Designing a nanobody against a DUF2795 protein

The target is a DUF2795 domain-containing protein from Nocardioidaceae.

Target sequence: MPNDTSYDVRTEMLEALISKVGTERFPSSTTLDIIESLLAPEDVPVYAEVLLEHVRTENFPSVSMMRRIQRLA

Starting nanobody, numbered sequentially along the chain: EVQLAESGGGLVEPGGSLRLSCAASGRFVVIQTLGWGRQAPGKQRELVATINNYGVTNYVDSVKGRFTISRDNAKNTVYLQMNSLKPEDTAVYYCNAVYLRLRLGRQESWGQGTQVTVSS

Predicted structure:
Amino acid sequence: MPNDTSYDVRTEMLEALISKVGTERFPSSTTLDIIESLLAPEDVPVYAEVLLEHVRTENFPSVSMMRRIQRLA
Amino acid sequence: EVQLAESGGGLVEPGGSLRLSCAASGRFVVIQTLGWGRQAPGKQRELVATINNYGVTNYVDSVKGRFTISRDNAKNTVYLQMNSLKPEDTAVYYCNAVYLRLRLGRQESWGQGTQVTVSS
């Protein structure tokens, strides 16, 4: 059984979803909602950094994105 | 972790050109920055060119106008086109990545290096 290794299907799925968000200019709210339903407190710093990257690179970041970052605080 | 595999180094005459390639693989959330550093004999390693995931580039003054960095995000590959090479460009060139991992945060990787030698 793989449970004595660092194998974690939730973490792998979460990494894949957050990676998808990091490559998209306008990630879907459905994808972001799924990520946030899976998110544990230890995952928050990396996810927040990905969302902040969108804010730093957009002239007019969406209200939805700003609300998500606020909820992570 | 991200593994980096460089290629394209070699021996070239002054004024010549080389194109370096580096493919990134492994586990990451996002590769925020890809770049190239170099280390000449007896000197410390220096970053010479970087490119972020939005295409913003930076160069040290000694290579501006001669070197061009680019990236292919579909292949997770970064390139360095080196033109008008000078003997002072002789060094081992290392690929660099700054990336995010879940739980671990911001990480940095360097490749094993590829030798560039500019001599007659």
């Amino acid at each position: 059984m793989p449970n004595d290794t660092s194998y974690d299907v939730r973490t792998e799925m979460l990494e894949a979803l957050i990676s998808k968000v990091g490559t998209e200019r306008f990630p879907s709210s459905t994808t972001l909602d799924i990520i946030e339903s899976l998110l544990a407190p230890e995952d928050v710093p990396v996810y927040a950094e990905v969302l902040l990257e969108h804010v730093r690179t957009e002239n007019f970041p969406s209200v939805s994105m700003m609300r998500r970052i606020q909820r992570l605080a | 972790e991200v593994q980096l595999a460089e290629s394209g180094g070699g021996l070239v005459e002054p004024g010549g050109s080389l194109r370096l390639s580096c493919a990134a693989s492994g586990r990451f959330v996002v590769i925020q920055t890809l770049g190239w550093g170099r280390q000449a004999p007896g000197k410390q390693r220096e970053l010479v060119a970087t490119i972020n995931n939005y295409g913003v580039t930076n160069y040290v003054d000694s290579v501006k106008g001669r070197f061009t960095i680019s990236r292919d995000n579909a292949k997770n590959t970064v390139y360095l086109q080196m033109n008008s090479l000078k003997p002072e460009d002789t060094a081992v060139y290392y690929c660099n990545a700054v990336y995010l991992r879940l739980r671990l945060g911001r990480q940095e990787s360097w490749g094993q290096g590829t030798q560039v030698t500019v001599s007659s």

All structures and outcomes here are computed predictions, with nothing measured in a laboratory.

Step 1. Problem: What does R103G, which removes a charged side chain from CDR3, do? Solution: Predicted binding is essentially unchanged, and the starting design remains the current lead. R103 forms salt bridges with target E42 and D43 and a hydrogen bond with target T11, whereas glycine only grazes D43. Relief of repulsion from the target's nearby R10 may offset these losses.

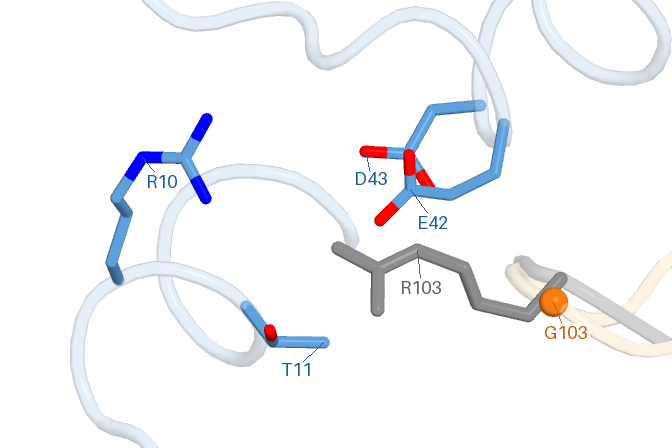
R103G is shown with the old residue in gray, the new in orange, and target R10, T11, E42 and D43 in blue. These views use one predicted model apiece and draw its polar contacts as dashes; the text follows the consensus of the predictions, so the two can differ.

Step 2. Problem: How does V30H in CDR1 fare? Solution: Predicted binding is improved, and this variant becomes the current lead. Valine scarcely reaches target G22, while histidine rests against G22, V50 and E53 on the target's helices and hydrogen bonds to E53. Binder Q32 also gains hydrogen bonds to target E49 and E53. The longer reach and polar ring probably outweigh a lost salt bridge between binder R101 and target E15.

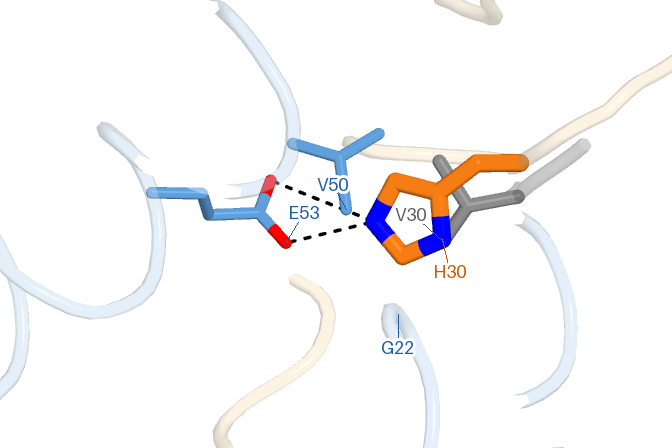
V30H is shown with target G22, V50 and E53.

Step 3. Problem: What follows from L102G in CDR3? Solution: The variant is predicted to bind far worse and is dropped. L102 nestles against target L14, E15, D43 and V46, and with glycine the nanobody cannot be placed reliably. Leucine probably serves as a hydrophobic anchor among these partly acidic surroundings.

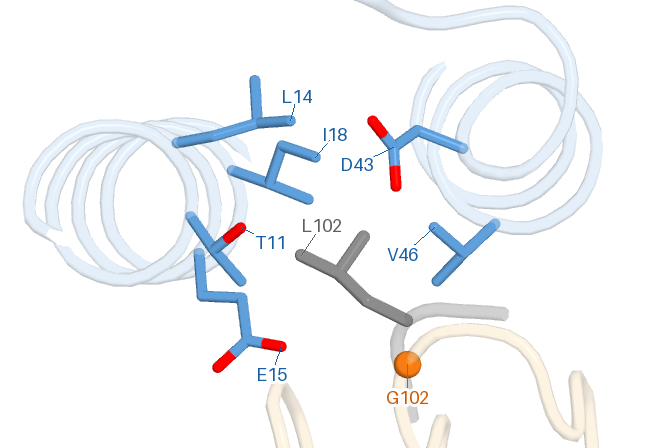
L102G is shown with target L14, E15, D43 and V46.

Step 4. Problem: What is the effect of adding a small side chain to CDR3 with G105S? Solution: Predicted binding is greatly reduced, so glycine stays. G105 only brushes target V46, yet the serine variant has no dependable binding arrangement. So light a contact does not explain the loss; perhaps the loop needs a backbone shape that glycine adopts most easily.

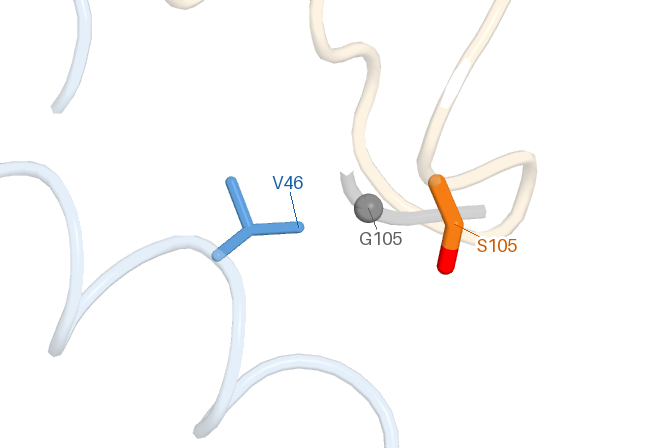
G105S is shown beside target V46.

Step 5. Problem: How does the longer side chain of G105Q compare with the current lead? Solution: It too is predicted to bind far worse and is discarded. Glycine's light touch on target V46 gives way to an uncertain complex. Two polar replacements of different lengths behave alike, suggesting a need for glycine's flexibility or minimal size.

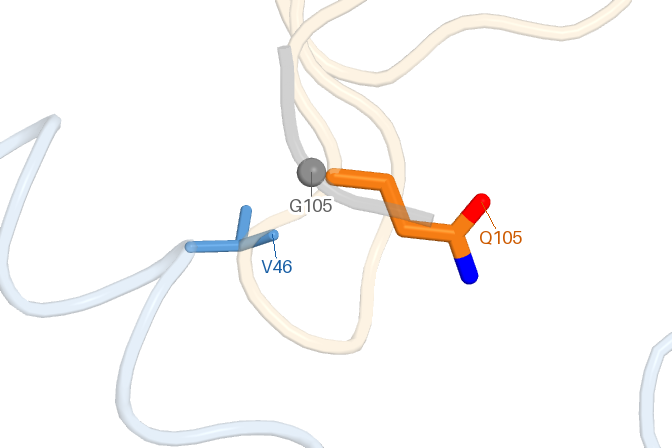
G105Q is laid onto the earlier design's pose, beside target V46.

Step 6. Problem: What happens when R103N puts a neutral amide in CDR3? Solution: Predicted binding is reduced, and arginine is kept. In the current lead, R103 lies against target E42 and pairs with target D43, while the variant's placement is unclear. Lost charge pairing cannot be the whole explanation, since glycine is tolerated here in the starting design.

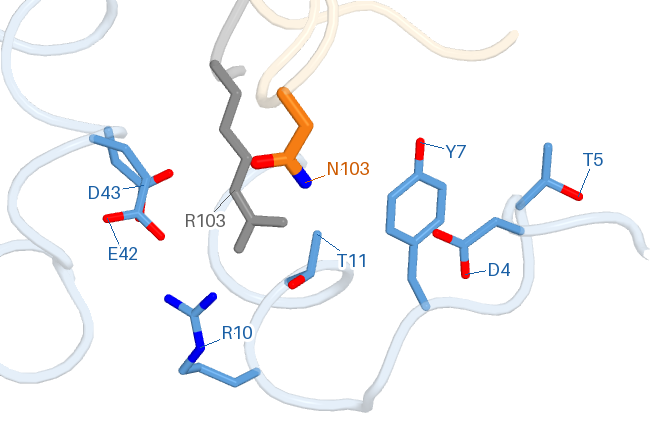
R103N is shown with target R10, T11, E42 and D43.

Step 7. Problem: How does the hydrophobic substitution N53I in CDR2 perform? Solution: The variant is predicted to bind worse and is set aside. N53 hydrogen bonds to the backbone of target G22, which isoleucine's side chain cannot do; it merely skims target E53. Although binder R101 regains its salt bridge to target E15, a polar group at position 53 seems to matter more.

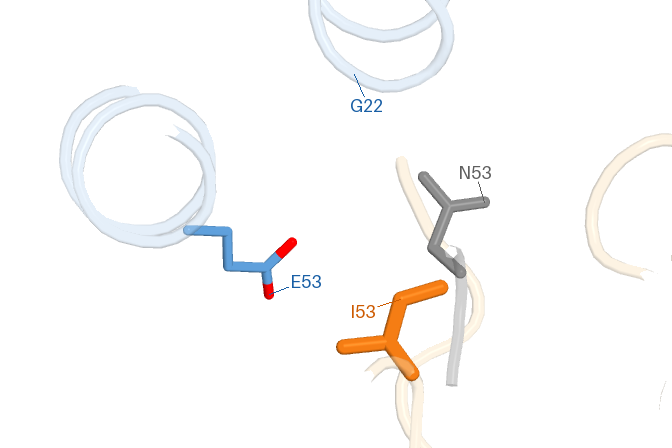
N53I is shown with target G22 and E53.

Step 8. Problem: What comes of combining H30W in CDR1 with N53S in CDR2? Solution: Together they reduce predicted binding, and the pair is not kept. Beforehand, H30 contacts target G22, V50 and E53, and N53 bonds to G22; afterward, no trustworthy pose emerges. Tryptophan may be too bulky, but neither substitution is tested alone.

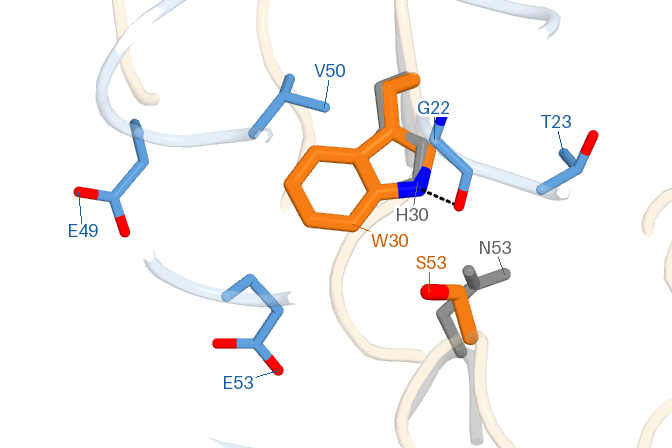
H30W and N53S are shown with target G22, E49, V50 and E53.

Step 9. Problem: Where does R103V leave the design? Solution: Predicted binding is reduced, so the current lead stands. Valine still leans on target E42 but cannot form arginine's salt bridge with target D43, and renewed pairing of binder R101 with target E15 does not compensate. Arginine appears to suit this acidic patch, though the contacts do not explain why glycine is tolerated in step 1.

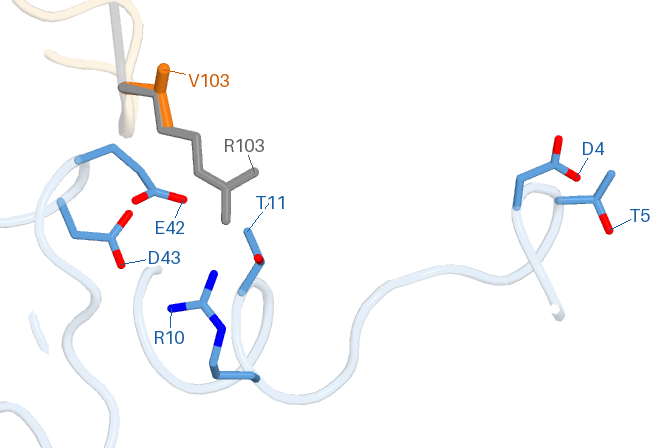
R103V is shown with target R10, T11, E42 and D43.

Step 10. Problem: What does R27H do in CDR1? Solution: It leaves predicted binding about the same and is not adopted. In the current lead, R27 forms a salt bridge with target E15, whereas histidine makes no lasting contact. That charge pair apparently contributes little.

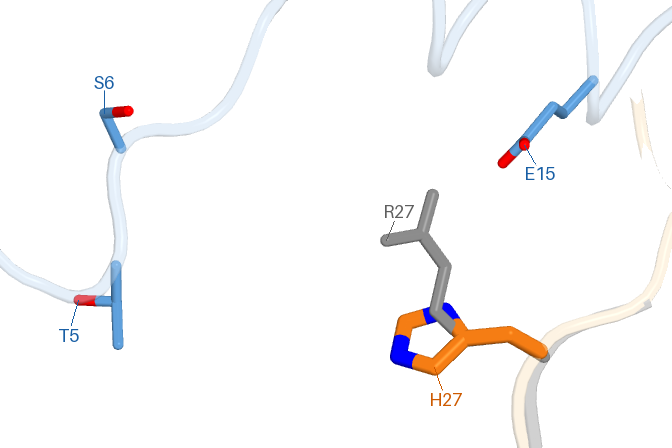
R27H is shown with target T5, S6 and E15.

Step 11. Problem: What about a smaller residue there, with R27S? Solution: Predicted binding is again essentially unchanged, and R27 stays. Serine likewise gives up the bridge to target E15 without finding another partner. Salt bridges often yield little net benefit because water also stabilizes the separated charges, which may apply here.

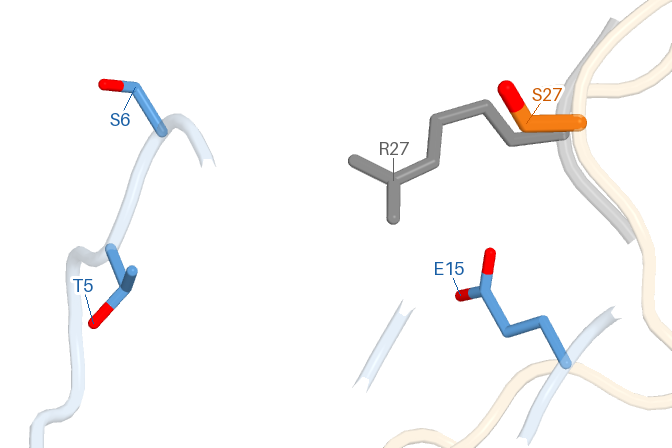
R27S is shown with target T5, S6 and E15.

Step 12. Problem: How does CDR1 respond to R27N together with V29Y? Solution: This variant is predicted to bind worse and is dropped. V29 sits against target E15 and I18, with a backbone hydrogen bond to target S19, but the variant cannot be positioned with confidence. Since position 27 tolerates other residues, crowding by tyrosine is plausible, though unproven.

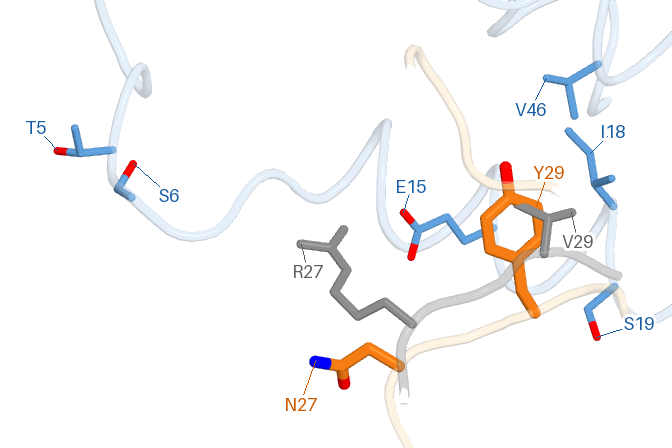
R27N and V29Y are shown with target E15, I18, S19 and V46.

Step 13. Problem: What results from shortening a CDR1 side chain with V29A? Solution: Predicted binding is improved, making this the current lead. Alanine only lightly touches valine's target partners E15, I18 and S19, and the nanobody shifts. Binder F28, H30 and N53 gain packing against target S19, E49 and E53, respectively, while binder R27, H30 and Q32 lose their respective interactions with target E15, G22 and E53. The smaller residue may let its neighbors settle more favorably.

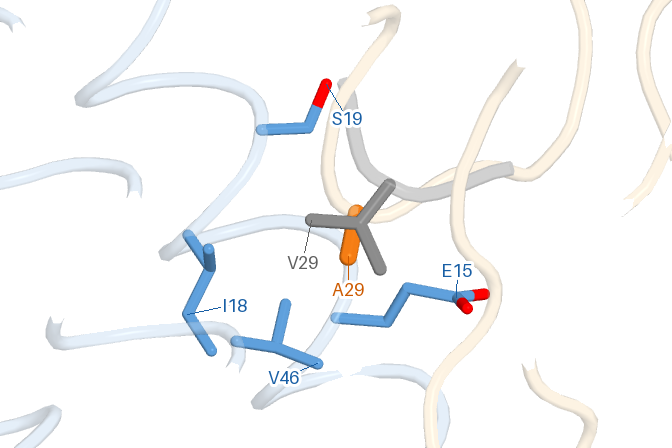
V29A is shown with target E15, I18, S19 and V46.

Step 14. Problem: What do N53S and Y54D do together in CDR2? Solution: The pair is predicted to bind better, and both join the current lead. Serine preserves the hydrogen bond that N53 now makes to target E53, with less packing. Y54 rests on target E53 and R56, whereas aspartate hardly meets them or target T57. These lighter contacts do not explain the gain, and neither substitution can be credited alone.

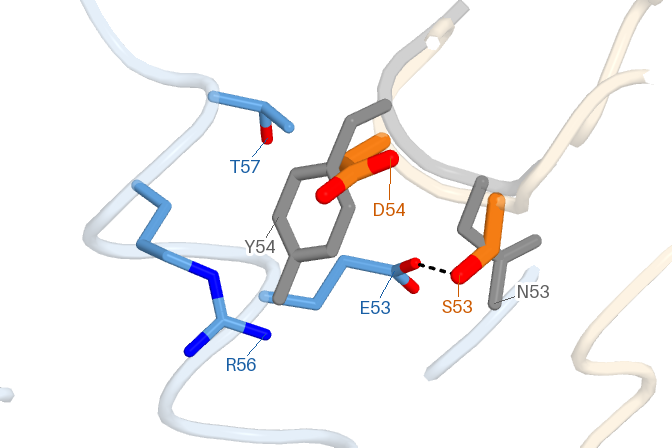
N53S and Y54D are shown with target E53, R56 and T57.

Step 15. Problem: How does an aromatic residue fare in CDR3, with L102W? Solution: Predicted binding is sharply reduced, so leucine stays. L102 fits among target T11, L14, E15, I18, D43 and V46, with a backbone hydrogen bond to E15; tryptophan yields no reliable complex. Taken with L102G, this suggests a site that needs filling but has limited room.

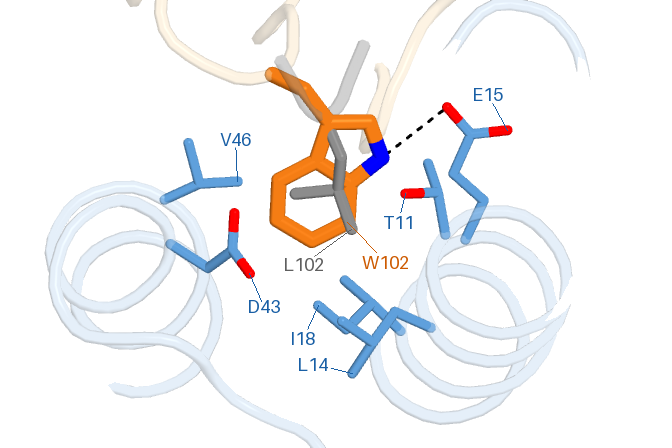
L102W is shown with target T11, L14, E15, I18, D43 and V46.

Step 16. Problem: What happens when N52K adds positive charge to CDR2? Solution: Predicted binding holds about level, and the current lead is retained. Neither asparagine nor lysine keeps a contact with the target, so the charge probably lies too far from an acidic partner to help.

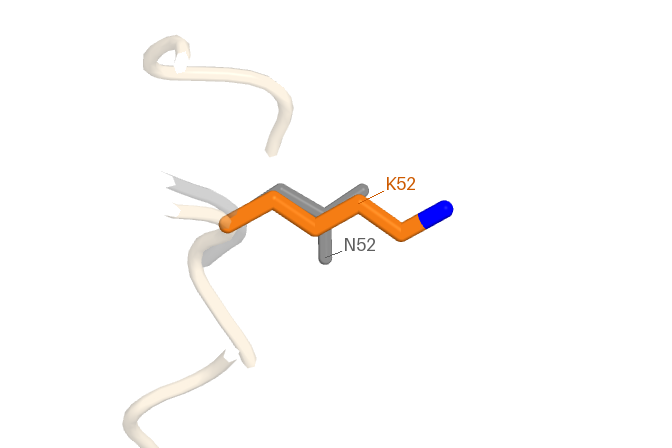
N52K is shown with no target residue close enough to draw.

Step 17. Problem: What is the effect of R101I in CDR3? Solution: The variant is predicted to bind worse and is not kept. R101 lies along target E15 and forms a salt bridge with it, while isoleucine just grazes target V46. CDR1 contacts also rearrange: binder A29 gains packing on target I18, but binder F28 and H30 lose theirs on target S19 and E49. Arginine may supply both charge pairing and support for the overall pose.

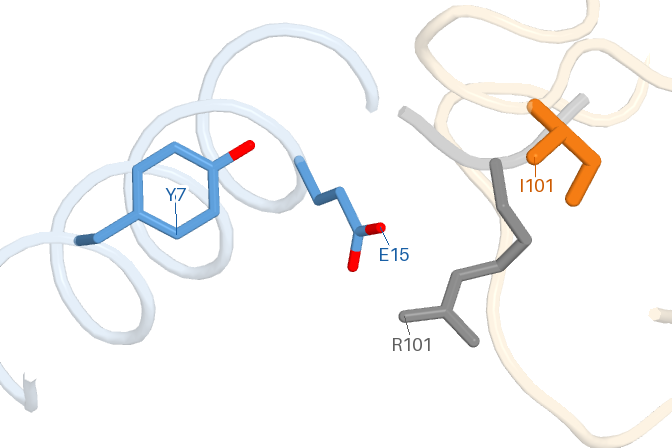
R101I is shown with target Y7 and E15.

The best design comes from step 14 and carries V29A, V30H, N53S and Y54D. It is predicted to bind far better than the starting nanobody, with moderate confidence in its modelled interface.

Final sequence: EVQLAESGGGLVEPGGSLRLSCAASGRFAHIQTLGWGRQAPGKQRELVATINSDGVTNYVDSVKGRFTISRDNAKNTVYLQMNSLKPEDTAVYYCNAVYLRLRLGRQESWGQGTQVTVSS

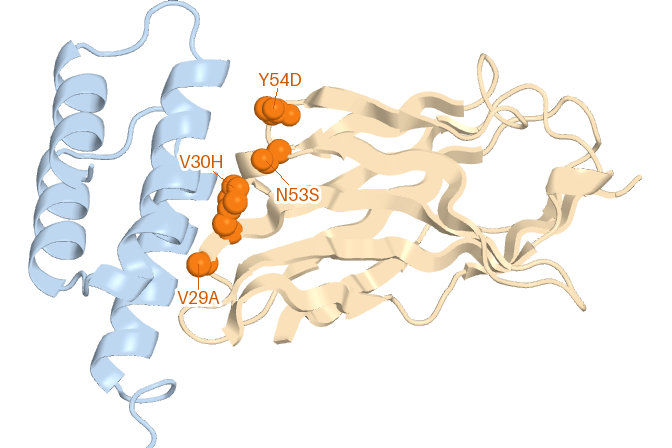
The final complex has the target in pale blue, the binder in pale orange, and side chains that differ from the start as orange spheres.

Against this target, the predictions favor a hydrophobic CDR3 center flanked by positive charges. Binder L102 fills the site around target L14, I18 and V46, and binder L100 also covers V46. Binder R101 pairs with target E15, and binder R103 with target E42 and D43, although glycine at 103 is tolerated in the starting design. Position 105 favors glycine despite making little contact.

In CDR1, the predictions favor a small A29 and a polar H30 against target E49 and V50, accompanied by binder F28 on target S19 and binder Q32 bonding to E49. In CDR2, they favor the small polar pair S53 and D54, with serine bonding to target E53. Binder positions 27 and 52 look permissive, even though R27 pairs with target E12. The predictions argue against emptying or enlarging position 102, adding a side chain at 105, placing isoleucine at 53 or 101, and using asparagine or valine at 103. Bulky aromatics at 29 and 30 also look risky, though they appear only in paired substitutions.